The surface this antibody Fv covered on the DUF2922 domain-containing protein from a Clostridiales bacterium comprised one face of a helix, the hydrophobic strand residues beside it, and the loops at either end. Every structure and outcome here reflects a computed view of that interface rather than a measurement at the bench.

Target sequence: METRLEMIFKTGAGRKFRLTLDNPRPDLDPSEIQAAMNLIISKNLFAVDGDVTEIDSAHIITTQTEPVEFI

Starting Fv: VH: QVQLVQSGAEVKKPGASVKVSCKASGYTPIAYPINWVRQAPGQGLEWMGWILVSLGFPNYAQKVQGRVTMTADTSTSTAYMDLRSLRSDDTAVYYCARDREDDYDTILAVWGQGTTVTVSS VL: DIVMTQTPLSLSVTPGQPASISCKSSQSLVDSSGNTYLYWYLQKPGQPPQLLIYKVSNRYSGVPDRFSGSGSGTDFTLKISRVEAEDVGIYYCMQEFGSPLTFGQGTKVEIK

Numbering is sequential along each chain, not by an antibody scheme; binder residues carry VH or VL, and unprefixed residues are the target's. Initially, CDR-H1 lay along the helix, CDR-H2 reached across to the strands, and both third CDRs met K43. Each design was made from the baseline, the best one so far.

The VH W50N plus VH L55H variant was predicted to lose much of its affinity. In CDR-H2, the tryptophan had rested on L45 and F46, and the leucine among M7, L28, I33 and A36. The variant could not be placed reliably, but polar replacements plausibly suited these greasy patches poorly.

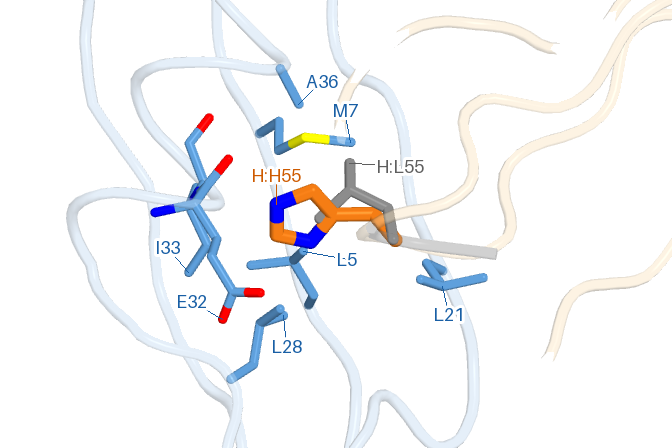
VH L55H laid onto the baseline pose near M7, L28, I33 and A36, with the old side chain gray, the new one orange and target residues blue. These views use one predicted model apiece and draw its polar contacts as dashes; the discussion ignores those that don't recur across predictions.

After VH P33V and VH L55R, modelled affinity was lower. The CDR-H1 proline had leaned on L39, and the leucine had occupied the hydrophobic pocket around M7. Burying arginine's charge there could be costly, though with paired swaps and no dependable structure that remained an inference.

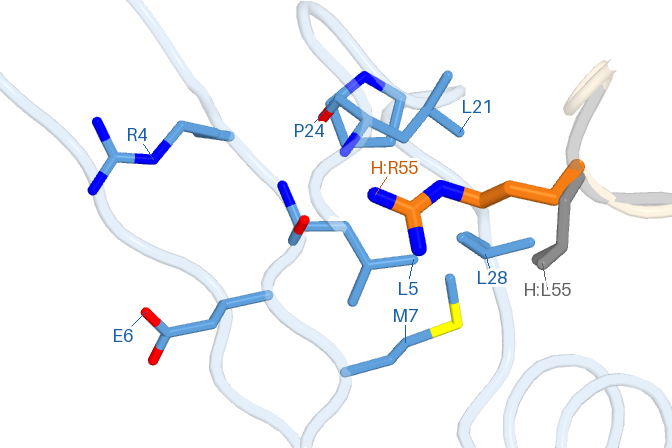
VH L55R superimposed on the baseline pose near L5, M7 and L28.

As for VH W50L with VH S54E, the Fv ended up binding worse in the prediction. The swaps shrank the side chain covering L45 and F46 and put a charge where serine had made a backbone hydrogen bond to R25. The new pose was too uncertain to show which mattered.

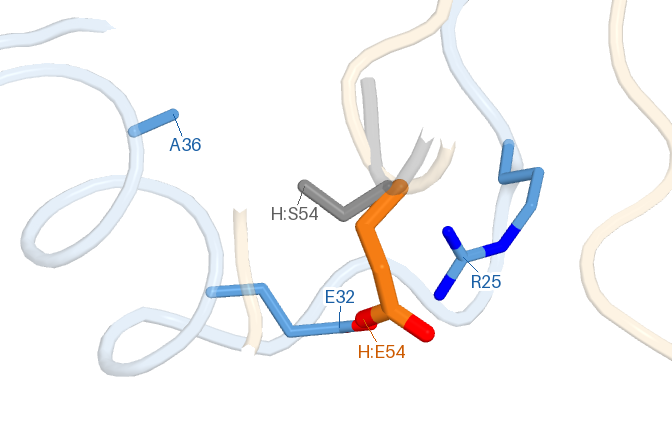
VH S54E laid onto the baseline pose near R25, E32 and A36.

The VH L52Y design was expected to suffer a large loss of affinity. This CDR-H2 leucine had sat against I40 on the helix. No trustworthy pose emerged, but a tyrosine ring may have been too bulky for the space.

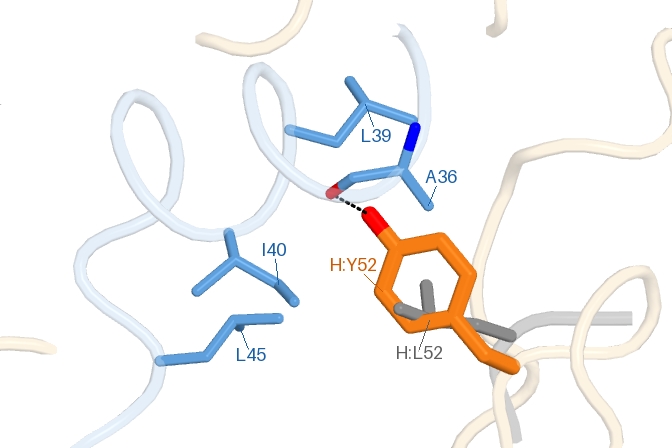
VH L52Y beside A36, L39, I40 and L45.

After VH L52T, computed affinity was far lower, again without a reliable pose. Threonine is shorter and more polar than leucine, so it probably could not reproduce the hydrophobic contact with I40.

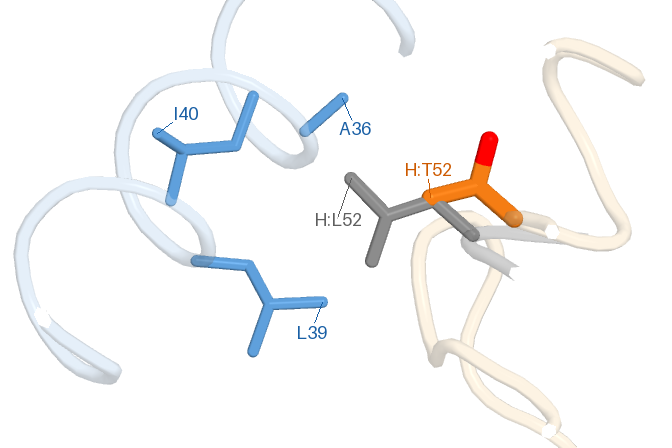
VH L52T beside A36, L39 and I40.

With VH L55I and VL L101S, predicted binding came out far better. Isoleucine kept M7, L28 and A36 but let go of I33, while VH I30 left E32. Neither residue at VL 101, in CDR-L3, touched the target consistently. A beta-branched side chain may have fitted the pocket better, but the contacts did not explain the gain or apportion it. Both swaps entered the baseline.

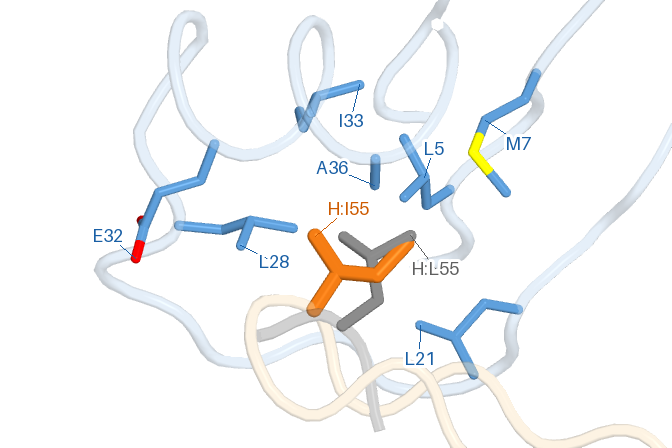
VH L55I among M7, L28, I33 and A36.

The VH S54Q plus VH D99E variant was predicted to lose affinity. Glutamine preserved the backbone hydrogen bond to R25, the CDR-H3 glutamate preserved the salt bridge to K43, and CDR-H1 even gained contact with the helix. Nothing there accounted for the loss, though longer side chains generally cost more to immobilize.

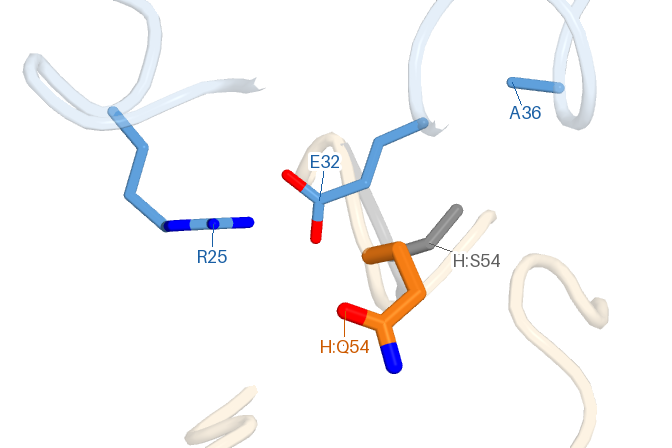
VH S54Q near R25, E32 and A36.

After VH F57W, modelled affinity fell sharply. The CDR-H2 phenylalanine had spanned M7, L19 and L21 on the strands, plus F46. Tryptophan retained all but M7, suggesting that the larger ring could not settle in as well.

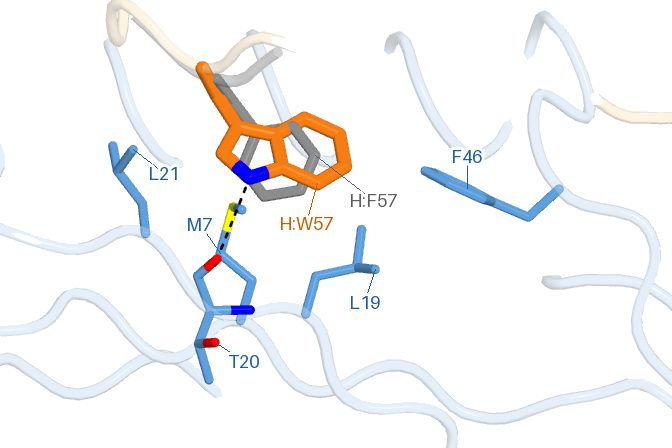
VH F57W with M7, L19, L21 and F46.

As for VH N59S, the design was computed to bind worse. Asparagine had only grazed F46, and serine made no lasting contact, although VH L52 picked up A36. Perhaps the asparagine helped seat this edge of the interface.

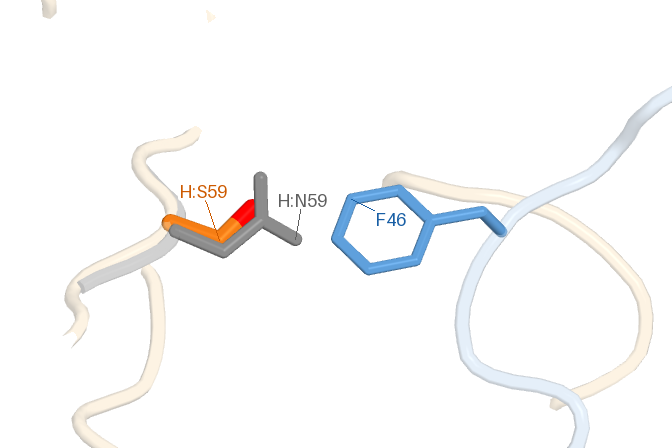
VH N59S near F46.

The VH L52V variant was expected to give up affinity. Valine met A36 and L39 instead of I40; CDR-H1 gained helix contacts, but VH W50 lost F46. The penalty was milder than with threonine or tyrosine, consistent with a site preferring an aliphatic side chain of leucine's reach.

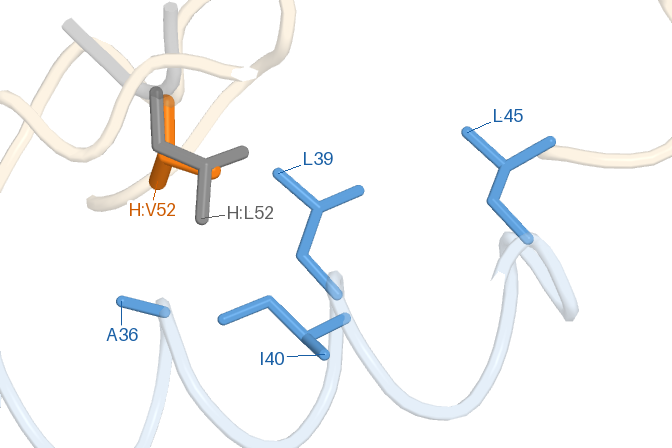
VH L52V beside A36, L39 and I40.

After VL F97Y, predicted affinity was higher. The CDR-L3 phenylalanine had brushed N44 and A47; tyrosine did likewise and just reached D51, while VH D99 settled against K43. The added hydroxyl probably suited this partly polar loop while preserving the ring's contacts. The swap was carried forward.

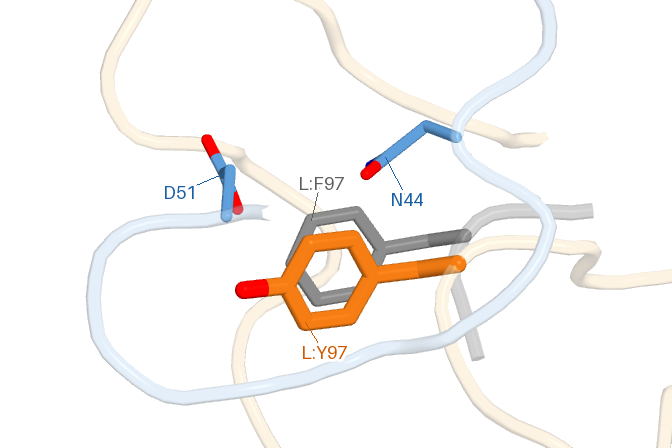
VL F97Y near N44 and D51.

With VH P33G and VH I55V, modelled binding ended up far worse. Glycine, like proline, skimmed L39, while valine traded M7 and E32 for L5 and I33. VH I30 and VH A31 gained helix contacts, but packing was lost between VH Y32 and L39, VH W50 and F46, and VH D99 and K43. A looser loop or an underfilled pocket could have been responsible.

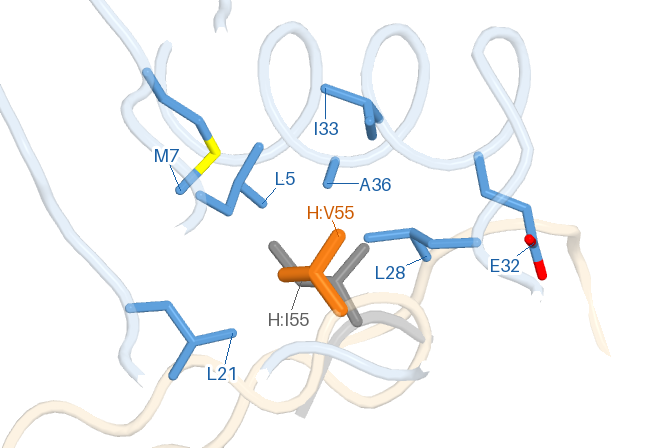
VH I55V among L5, M7, L28 and I33.

The VH I55L plus VL S33D design was predicted to lose affinity heavily. Leucine exchanged E32 for I33. VL 33, in CDR-L1, made no stable contact either way, but VL S32 lost its backbone hydrogen bond to D51 as VL D31 gained a hydrogen bond to N44. Extra negative charge near D51 may have hurt, as may the return to leucine.

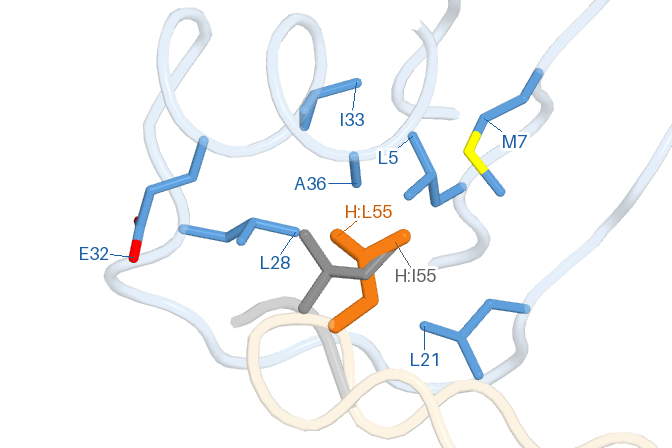
VH I55L among M7, L28, E32 and I33.

After VH N59I, computed affinity was much lower. Isoleucine pressed against F46, which asparagine had scarcely reached, but VH W50 lost its own contact with that ring, and packing shifted along the helix. The new side chain seemed to compete with its neighbour, so added hydrophobic contact brought no net benefit.

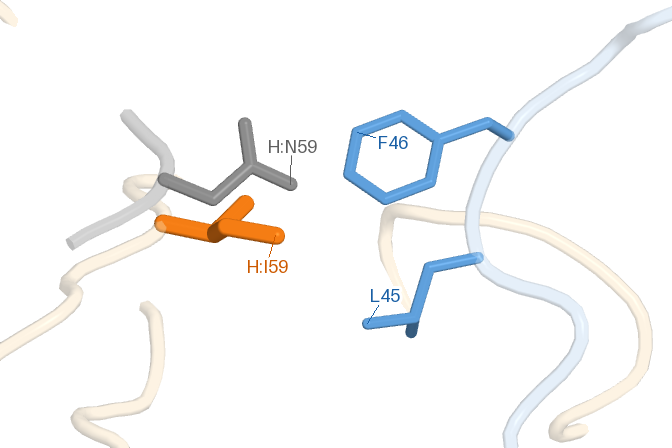
VH N59I beside L45 and F46.

As for VH F57V with VL S32M, the Fv bound far worse in the model. Valine held L19 and L21 but missed M7, and methionine gave up serine's hydrogen bonding to D51. VH Y32 and VH I55 also lost L39 and E32, respectively. Either swap could have done the damage.

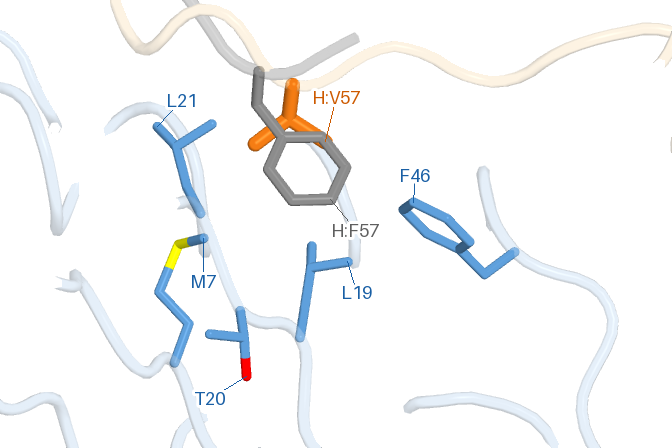
VH F57V with M7, L19, L21 and F46.

The VH W50I variant was expected to shed much of its affinity. Isoleucine kept L45 but lost F46, and packing elsewhere against E32, L39 and K43 thinned. New hydrogen bonds from VH N59 to the L45 backbone and from VL Y97 to N44 did not compensate. Covering L45 and F46 together apparently called for a broad ring.

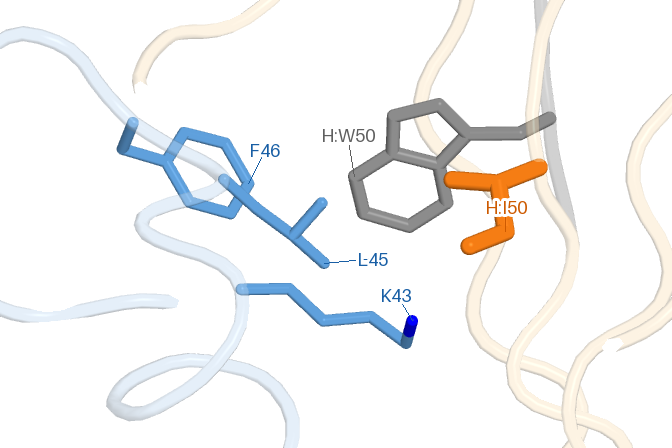
VH W50I beside K43, L45 and F46.

After VH I55Y and VH Y104L, predicted affinity dropped steeply. The isoleucine had nestled among M7, L28, E32 and A36, whereas the CDR-H3 tyrosine had only lightly met K43. Overfilling the pocket was a plausible cause, but there was no credible pose to check it against.

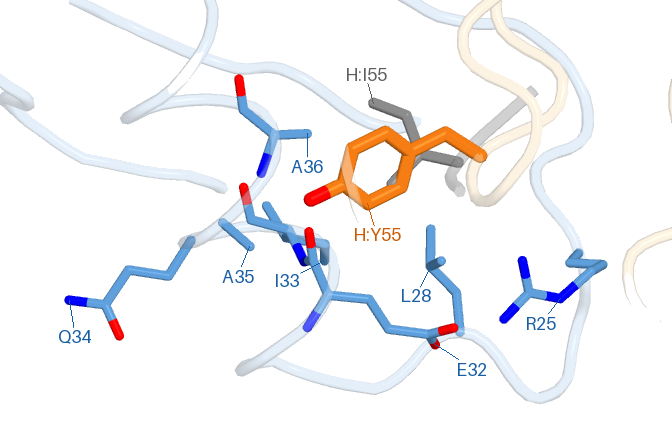
VH I55Y laid onto the baseline pose near L28, E32, I33 and A36.

With VH P33L and VH T106Y, the Fv ended up with better computed binding. Where proline had grazed L39, leucine lay firmly against L39 and L45. In CDR-H3, threonine's faint contact with K43 gave way to a tyrosine with no consistent partner. VH I30 and VH A31 gained helix contacts, while VH Y32 left L39 and VH I55 left E32. Fuller hydrophobic packing at VH 33 was a reasonable explanation, though neither swap was tested alone. Both were kept.

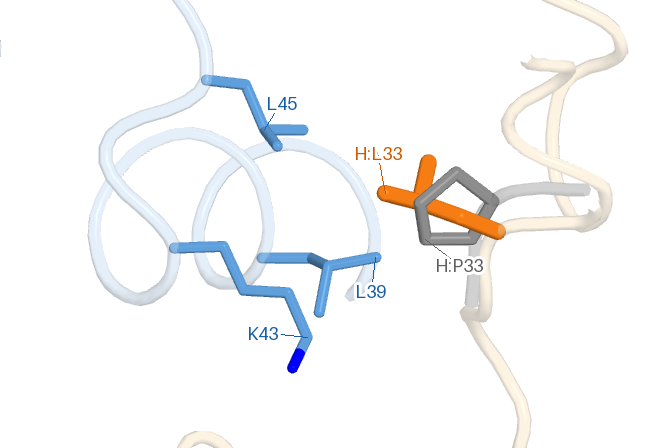
VH P33L beside L39, K43 and L45.

That design was the best overall, predicted to bind far better than the start and modelled with a confident interface. It carried VH P33L, VH L55I, VH T106Y, VL F97Y and VL L101S.

Final Fv: VH: QVQLVQSGAEVKKPGASVKVSCKASGYTPIAYLINWVRQAPGQGLEWMGWILVSIGFPNYAQKVQGRVTMTADTSTSTAYMDLRSLRSDDTAVYYCARDREDDYDYILAVWGQGTTVTVSS VL: DIVMTQTPLSLSVTPGQPASISCKSSQSLVDSSGNTYLYWYLQKPGQPPQLLIYKVSNRYSGVPDRFSGSGSGTDFTLKISRVEAEDVGIYYCMQEYGSPSTFGQGTKVEIK

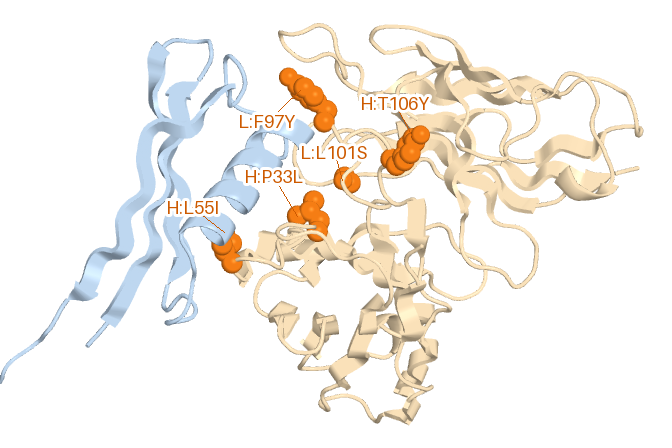
The whole final complex, with the target pale blue, the binder pale orange and side chains that differ from the start as orange spheres.

What the predictions favored against this target was a closely sized hydrophobic core, mostly from CDR-H2: tryptophan at VH 50 over L45 and F46, leucine at VH 52 reaching I40, and phenylalanine at VH 57 across M7, L19 and L21. On the evidence of paired swaps, they also favored isoleucine at VH 55 in the M7 and L28 pocket, and leucine at VH 33 against L39 and L45.

Around that core, the preferred design was polar. VH D99 paired with K43, with VH Y104 alongside; VH S54 hydrogen-bonded to R25; VL S32 and VL Y97 offered hydroxyls to D51; and VH 59 remained asparagine. The models argued against shrinking VH 50, resizing VH 52 or VH 57, and replacing VH N59 with a smaller or greasier residue. More tentatively, they warned against polar or charged groups in the core, longer side chains at VH 54 and VH 99, and extra acid near D51.